# A Nanobody Against Methylglyoxal Synthase: Reading an Interface Residue by Residue

The target is methylglyoxal synthase.

Target sequence: MKKHTLIAIIAHDNKKADMIQFLIKNGIVLQHDKIKLIATGILGRNAEKSGFKVKKMLPCLMGGDAQIASKVAQGKINVVFMFTDPLVTNAHEVDIKMLVRICDVHNVPLATNEATAQLFLNAIVQRL

Starting nanobody sequence: EVQLVESGGGLVQAGGSLRLSCVASGITFDKYIMAWYRQPPGNERDWVATIADEDTNYADSVKGRFTVSRDNAKNTLYLQMNSLEPEDTATYYCWDLDYDIWGQGTLVTVSS

Structure prediction before any mutation:
Amino acid sequence: MKKHTLIAIIAHDNKKADMIQFLIKNGIVLQHDKIKLIATGILGRNAEKSGFKVKKMLPCLMGGDAQIASKVAQGKINVVFMFTDPLVTNAHEVDIKMLVRICDVHNVPLATNEATAQLFLNAIVQRL
Amino acid sequence: EVQLVESGGGLVQAGGSLRLSCVASGITFDKYIMAWYRQPPGNERDWVATIADEDTNYADSVKGRFTVSRDNAKNTLYLQMNSLEPEDTATYYCWDLDYDIWGQGTLVTVSS
């Protein structure tokens, strides 16, 4: 059976467009048959409307970040891209501390900015 | 009152070309992500192309034949469609990410 790479994408509201632009920039890789995307609901809808196949969770406000954290804990997610705005103090948008902790506990790579996500994606490409 | 209005559709013979326009009104472009979709008769709406600033992405079925572009000074998104085939027959819609809105569509009919 062929193995796939499941990538979770999450973003603060003002970073959702940056995440979508990152996806489009890397569209050849991210639309590969072995790559699967999972996202919080609003980001996922935007990614779908931009041409990506995405499994959508709830919006972050409704617990979509917790759904992703649960899948990390279950060993289902290979890497998390979580684009955050360091100037935002609204803790209810994305629970950053929870996601960092659960990724560390389960040894799942976590990228909190585009440069780190790009490095991770380049490494994933070499395994395809 | 934000609106997207598509135009430029019509009847064209196979092998021909059309240029579609989508004019945005009532908005200030703060973000650069827009897309084209199409809905063939009796079918679901299918993604065609996305533009994000200068980066573009295309459905496999239109790569090499269609080009998405935009003129921010005119608040206008374009779709240049070349080498049209009968399966390109559809109502074409534009979509704007920031406002999450669709236009009303413009019909393209490609005859044999």

Every structure and every binding outcome described here is computed from modelled complexes of the two proteins, not measured. Residues are numbered sequentially along each chain.

## The outer edge of CDR2

The first variant carries three substitutions, D30S, D55W and N57L. In the starting design, the binder's D30, in CDR1, has no steady contact with the target. D55 and N57, both in CDR2, make only glancing contacts: D55 with the target's Q21, I24 and K25, and N57 with its I24, Q31, S50 and F52. Together, D30S, D55W and N57L are expected to improve binding by a large margin, and all three carry forward into the baseline. W55 now lies firmly against Q21, I24 and K25, and L57 against G27, Q31 and F52, while S30 still touches nothing. Binder Y37 gives up a hydrogen bond to the backbone of the target's E48. The likely gain is broader hydrophobic and aromatic contact along this edge, though the three substitutions are not separated here.

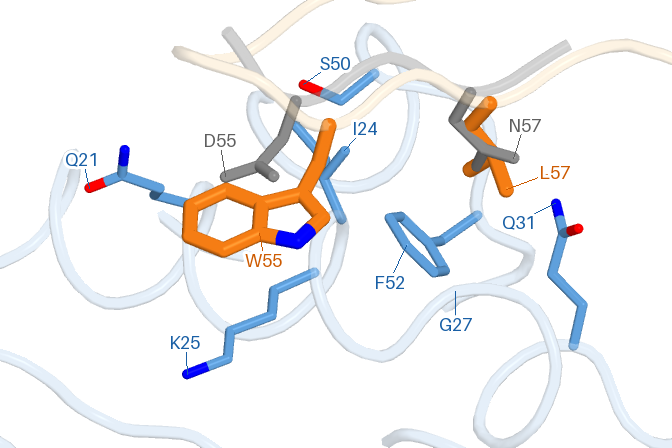
Close-up of N57L and D55W, with the old side chains in gray, the new ones in orange and the target's Q21, I24, K25, G27, Q31, S50 and F52 in blue. Only one of the repeated predictions is pictured each time, with dashes for its possible hydrogen bonds; the text counts only contacts that most of the models share.

The next variant pairs D53N with L57E, both in CDR2. In the baseline, D53 grazes the target's Q21, and L57 rests on G27, Q31 and F52. The binder bearing D53N and L57E is predicted to engage the target far less tightly than the baseline does, so neither substitution is kept. The model finds no reliable placement for this variant, which leaves no new contacts to read. A plausible reason is that L57E puts a negative charge where a greasy side chain had rested against F52, but D53N may contribute too.

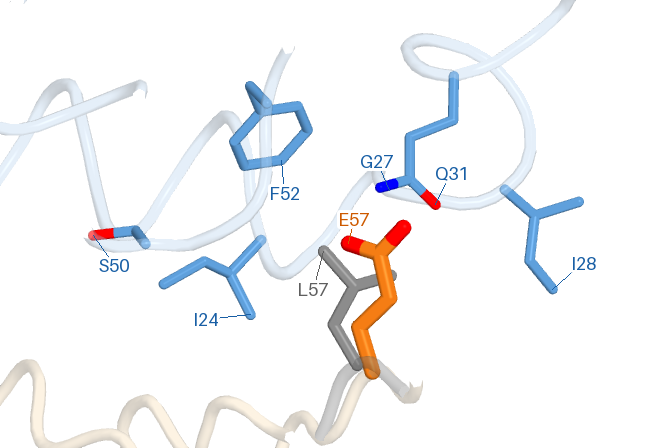
Close-up of L57E, laid onto the earlier design's pose, with the target's I24, G27, I28, Q31, S50 and F52.

A further variant joins T50K, in CDR2, to D100P, in CDR3. The binder's T50 sits against the target's I24 and S50, and its side chain hydrogen-bonds to the backbone of S50. D100 forms salt bridges with the target's R45 and K49. Per the model, T50K and D100P together probably lower affinity for the target, and severely; the baseline stands. Again the binder has no dependable modelled position. Proline cannot supply the negative charge that pairs with R45 and K49, and lysine is much bulkier than threonine, so either change could be costly. The pair does not show which matters more.

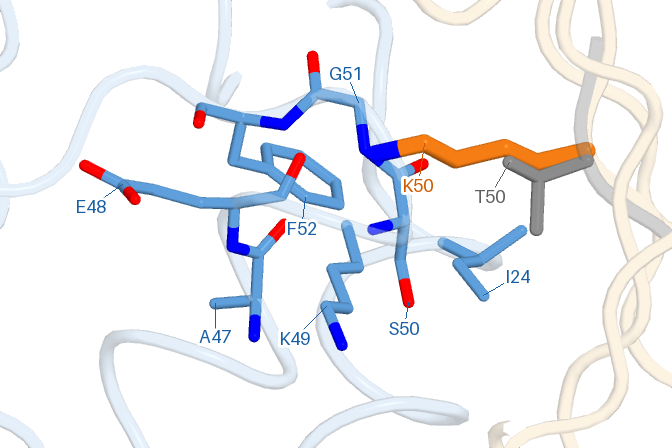
Close-up of T50K, laid onto the earlier design's pose, with the target's I24, A47, E48, K49, S50, G51 and F52.

## The CDR3 loop near A17

Here a single substitution, D98K, reverses a charge in CDR3. The baseline's D98 does no more than brush the target's A17. The predicted grip of the D98K variant on the target tightens, and K98 joins the baseline. Yet K98 makes no steady contact with the target at all. The listed contacts therefore do not explain the gain.

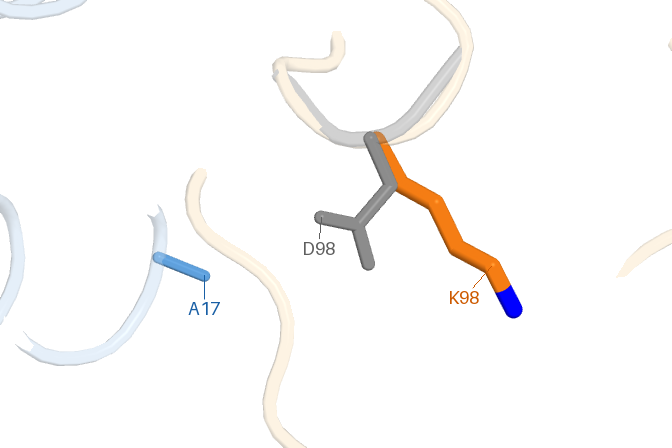
Close-up of D98K, with the target's A17.

## Positions 57 and 55 in CDR2

L57R tests a positive charge at position 57, where the baseline leucine lies on the target's G27, Q31 and F52. As a result of L57R, affinity toward the target is predicted to be lost, to a large degree, and the leucine stays. The modelled complex gives no trustworthy position for R57. Since this substitution stands alone, the predicted loss belongs to it. Arginine is long and charged, and probably suits this partly hydrophobic patch poorly.

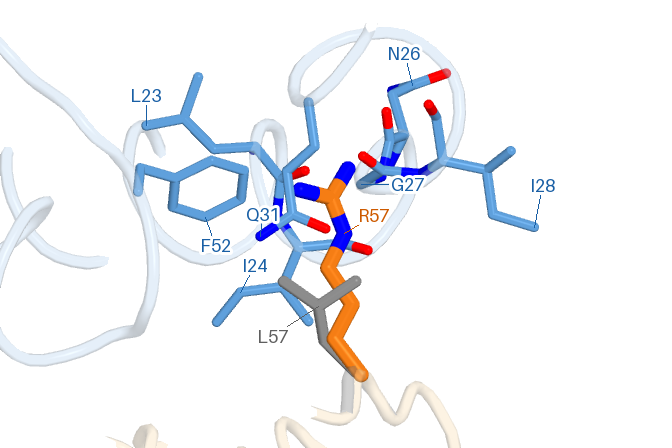
Close-up of L57R, laid onto the earlier design's pose, with the target's L23, I24, N26, G27, I28, Q31 and F52.

W55Q, also made alone, replaces the tryptophan that covers the target's Q21, I24 and K25. W55Q is expected to weaken binding greatly, so W55 remains in the baseline. Q55 keeps only slight contact with I24 and K25, and the neighboring binder residue A52 loses its contact with Q21. Glutamine is smaller and lacks an aromatic ring, so it probably cannot cover the same surface.

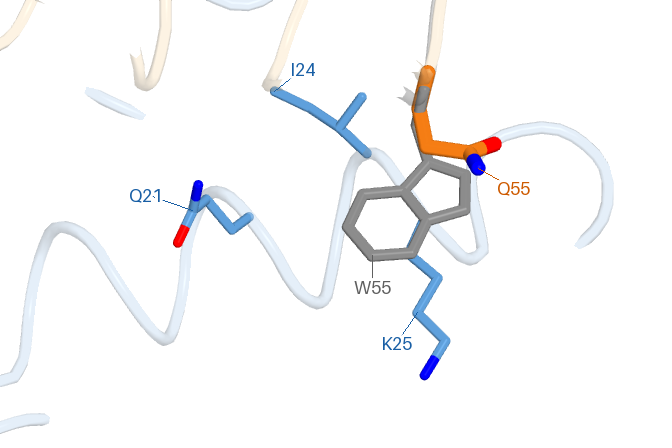
Close-up of W55Q, with the target's Q21, I24 and K25.

## CDR1 and the hydrophobic center

T28D places a negative charge in CDR1, at a position where the baseline threonine has no steady contact with the target. The binder bearing T28D is predicted to engage the target about as tightly as the baseline does, and the substitution is not carried forward. D28 makes no steady contact either, which fits the absence of a clear effect: the position appears to lie outside the working interface.

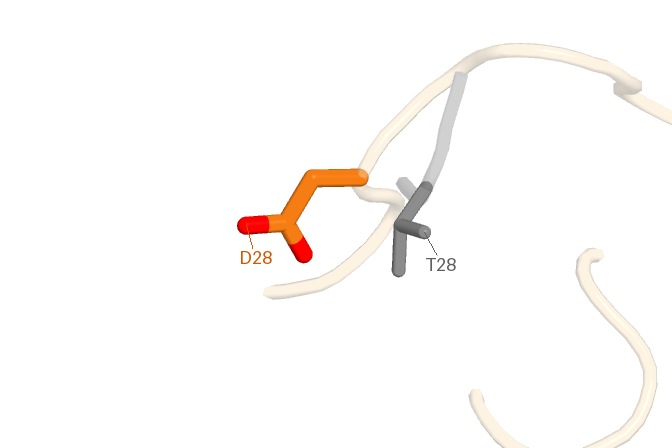
Close-up of T28D, with no target residue close enough to be drawn.

The next variant combines I33F in CDR1, D53Q in CDR2 and W95P in CDR3. In the baseline, I33 nestles against the target's I20, Q21 and I24, D53 grazes Q21, and W95 lies on K49. Per the model, this trio probably lowers affinity for the target by a large margin, and the baseline is unchanged. No settled pose emerges. W95P removes a broad aromatic side chain from K49, while I33F puts a bulkier group at the center; either could be responsible, and the combination cannot tell them apart.

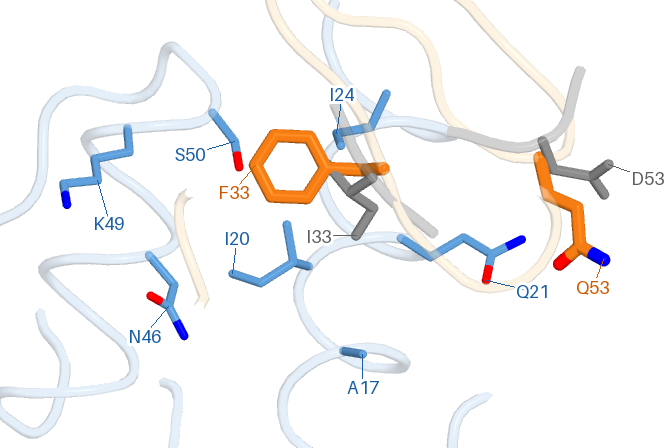
Close-up of I33F and D53Q, laid onto the earlier design's pose, with the target's A17, I20, Q21, I24, N46, K49 and S50.

L57Y returns to the edge of CDR2, exchanging the leucine on G27, Q31 and F52 for a larger aromatic residue. The predicted grip of the L57Y variant on the target loosens, though not drastically, and L57 is retained. Y57 reaches the target's I24, G27, G51 and F52 but no longer Q31, and binder I33 loses its contact with I24. The bulkier ring may be disturbing its surroundings, so that a similar number of neighbors does not amount to a better fit.

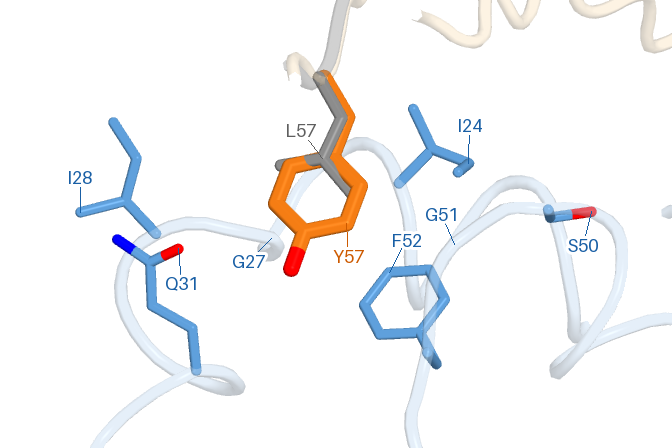
Close-up of L57Y, with the target's I24, G27, I28, Q31, S50, G51 and F52.

I33Q changes only the central CDR1 residue, whose isoleucine meets the target's I20, Q21 and I24. As a result of I33Q, affinity toward the target is predicted to be lost, again heavily, and I33 stays. The model cannot place this variant with confidence. The probable reason is polarity: glutamine brings an amide to a spot where isoleucine had met two target isoleucines.

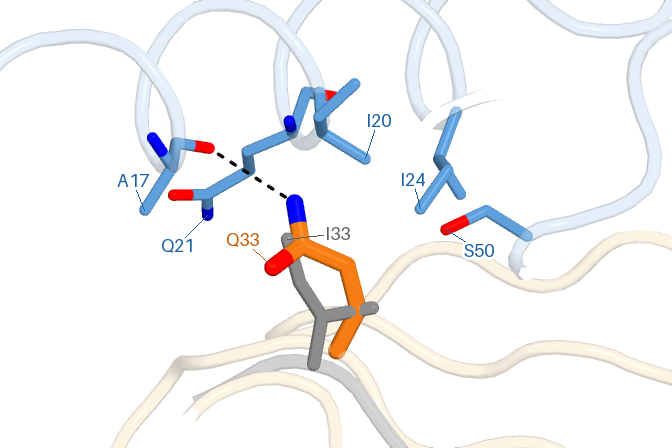
Close-up of I33Q, with the target's A17, I20, Q21, I24 and S50.

## The middle of CDR2 and its flanks

T50I and D53Q come together in the next variant. T50 contacts the target's I24 and S50 and hydrogen-bonds through its side chain to the S50 backbone, while D53 only skims Q21. T50I and D53Q are jointly expected to weaken binding severely, and the baseline persists. Its modelled pose is not reliable. Isoleucine has no hydroxyl with which to keep the hydrogen bond to S50, a likely cost, though D53Q may share the blame.

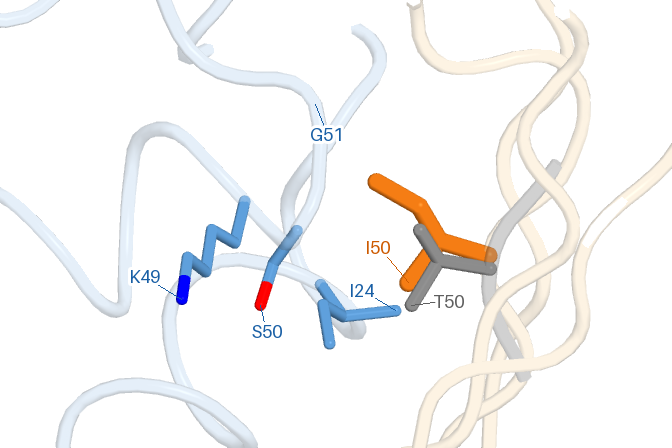
Close-up of T50I, laid onto the earlier design's pose, with the target's I24, K49, S50 and G51.

Another variant brings together Y32F in CDR1 with W55A and L57N in CDR2. Y32 has no steady contact with the target; W55 covers Q21, I24 and K25, and L57 covers G27, Q31 and F52. The binder bearing these three substitutions is predicted to engage the target far less tightly than the baseline does, and none is adopted. No dependable placement results. W55A and L57N together strip away much of the large, nonpolar surface at this edge, which probably matters more than a change at a residue without contacts.

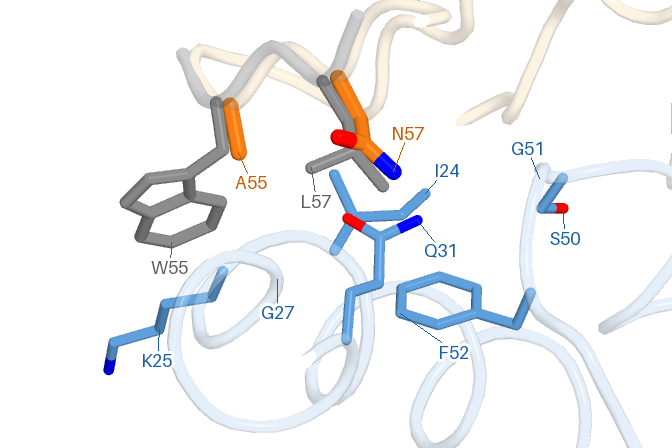
Close-up of L57N and W55A, with the target's I24, K25, G27, Q31, S50, G51 and F52.

## CDR1 positions away from the target

Y32A and M34L alter two CDR1 residues on either side of I33. Neither Y32 nor M34 has a steady contact with the target in the baseline. Per the model, Y32A and M34L together probably boost affinity for the target, and both enter the baseline. A32 and L34 touch nothing on the target either, and I33 even loses its contact with I24. The contacts offer no explanation, and the pair leaves open which substitution helps.

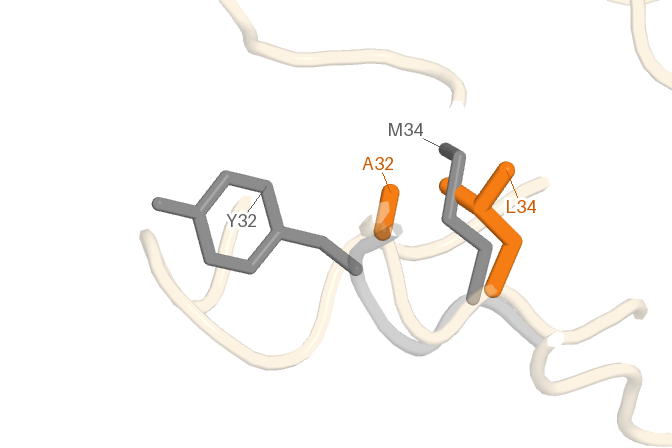
Close-up of Y32A and M34L, with no target residue close enough to be drawn.

## CDR2 and CDR3 side by side

A52F and D53V enlarge one CDR2 residue and remove the charge from its neighbor. The binder's A52 lies on the target's Q21 and I24, and D53 grazes Q21. The predicted grip of the A52F and D53V variant on the target loosens, and the baseline holds. F52 of the binder adds contact with K25, and I33 regains I24, but V53 touches nothing steadily. Meanwhile W47 loses its side-chain hydrogen bond to the S50 backbone, and T50 its packing against S50. The larger ring perhaps gains surface at the expense of its neighbors, though D53V is not ruled out.

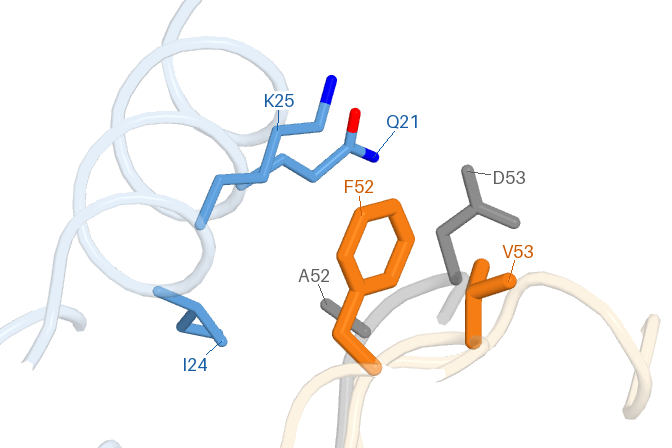
Close-up of A52F and D53V, with the target's Q21, I24 and K25.

D53Y and L97Y introduce two tyrosines, one in CDR2 and one in CDR3. D53 skims Q21, while L97 sits against the target's I20 and N46. As a result of D53Y and L97Y, affinity toward the target is predicted to be lost to a large extent, and neither is kept. Y53 does rest on Q21, and Y97 contacts A17, I20 and N46 and hydrogen-bonds to N46. W47 again loses its hydrogen bond to the S50 backbone, but that alone may not account for so large a drop. Added contacts evidently need not mean stronger predicted binding.

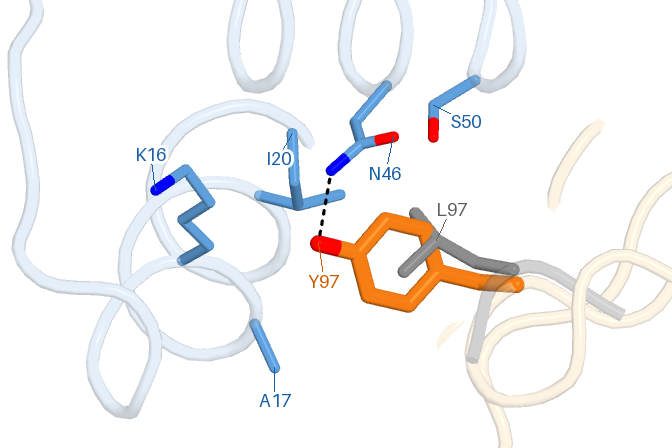
Close-up of L97Y, with the target's K16, A17, I20, N46 and S50.

L57P is a lone substitution at the leucine that, in the current baseline, rests on G27 and F52. L57P is expected to weaken binding by a large margin, so L57 endures. The variant has no reliable modelled pose. Proline is smaller than leucine and stiffens the chain, and either property could spoil the fit.

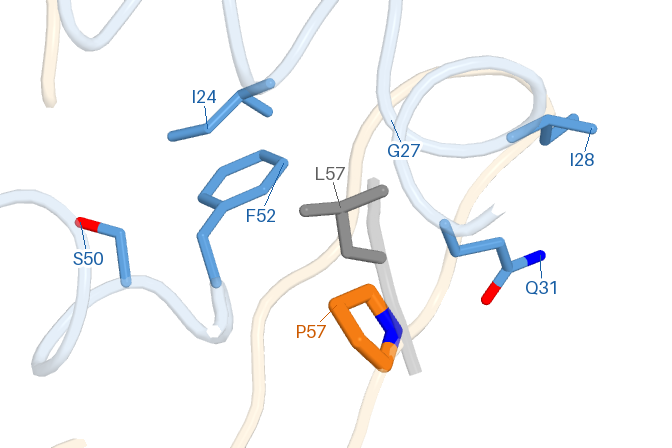
Close-up of L57P, with the target's I24, G27, I28, Q31, S50 and F52.

I33V, L57M and D100T touch all three CDRs at once. I33 lies on the target's A17, I20 and Q21, L57 on G27 and F52, and D100 forms a salt bridge with K49. The binder bearing these three substitutions is predicted to engage the target far less tightly than the baseline does, and it is set aside. The model does not settle on a position for it. Threonine has no charge with which to pair with K49, a likely loss; valine and methionine are milder changes, but their shares cannot be separated.

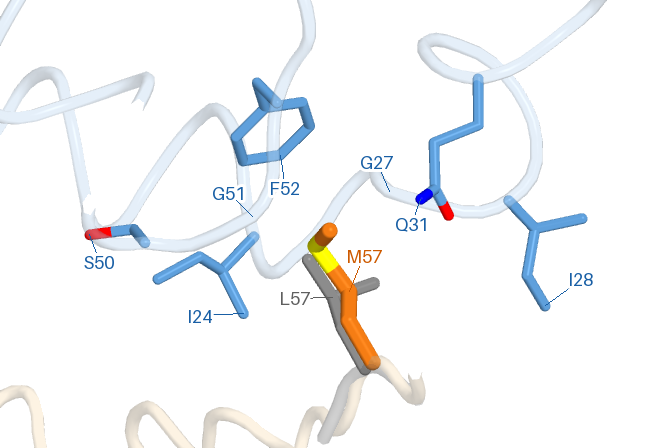
Close-up of L57M, with the target's I24, G27, I28, Q31, S50, G51 and F52.

W55Q reappears, now joined by L97D in CDR3. W55 covers I24 and K25, and L97 sits on I20 and N46. Per the model, W55Q and L97D together probably lower affinity for the target severely, and the baseline is kept. Q55 retains K25 but not I24, D97 barely meets N46, and I33 loses Q21. Both substitutions swap a large nonpolar side chain for a polar or charged one, which probably shrinks the hydrophobic contact.

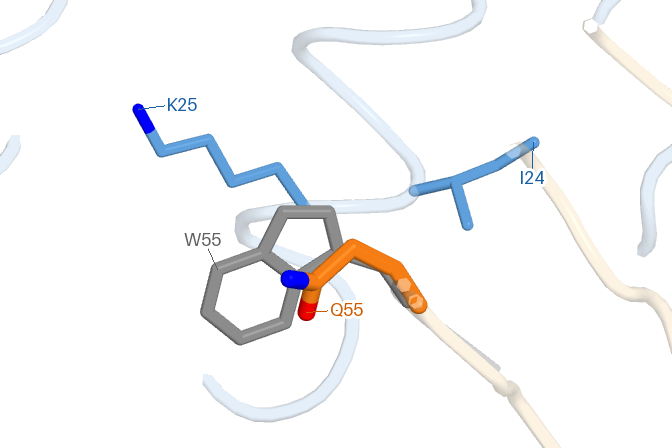
Close-up of W55Q, with the target's I24 and K25.

## The resulting complex

The best design overall is the baseline reached with Y32A and M34L. It differs from the starting nanobody by D30S, Y32A, M34L, D55W, N57L and D98K, and is predicted to bind far better.

Final nanobody sequence: EVQLVESGGGLVQAGGSLRLSCVASGITFSKAILAWYRQPPGNERDWVATIADEWTLYADSVKGRFTVSRDNAKNTLYLQMNSLEPEDTATYYCWDLKYDIWGQGTLVTVSS

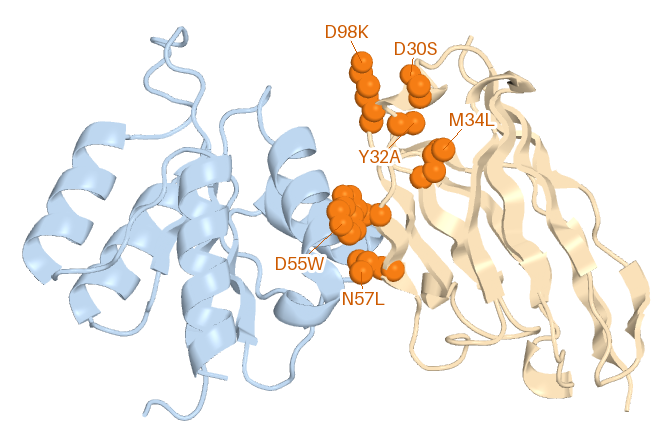
The whole final complex, with the target in pale blue, the binder in pale orange and the side chains that differ from the start as orange spheres.

## What this target wants from a binder

The predictions favor a binder that lays nonpolar side chains over the target's helices and anchors them with a few polar contacts. Position 57 prefers leucine, set against G27 and F52. Arginine and proline each fare far worse there on their own, and tyrosine is worse, so hydrophobic character alone is not enough. Glutamate, asparagine and methionine also fail, but only in combinations. Position 55 favors tryptophan over I24 and K25; glutamine alone costs a great deal.

Position 33 calls for isoleucine near A17 and I20. Glutamine alone is strongly disfavored, while phenylalanine and valine are tested only alongside other changes. L97, beside I20 and N46, seems best left as leucine, with the same caution about combined substitutions.

The polar anchors are T50, which hydrogen-bonds to the S50 backbone, and D100, which pairs with K49. Every variant that alters either is predicted to be far worse, though always with other changes present. W95 on K49 and the small A52 also look worth keeping, on similarly shared evidence. The role of D53 stays unresolved, because it never changes alone.

Away from direct contact, position 28 appears tolerant, lysine is favored over aspartate at 98, and the A32 and L34 pair helps for reasons the contacts do not reveal. The predictions advise against putting charge at position 57, trimming W55, or judging a substitution by its new contacts alone.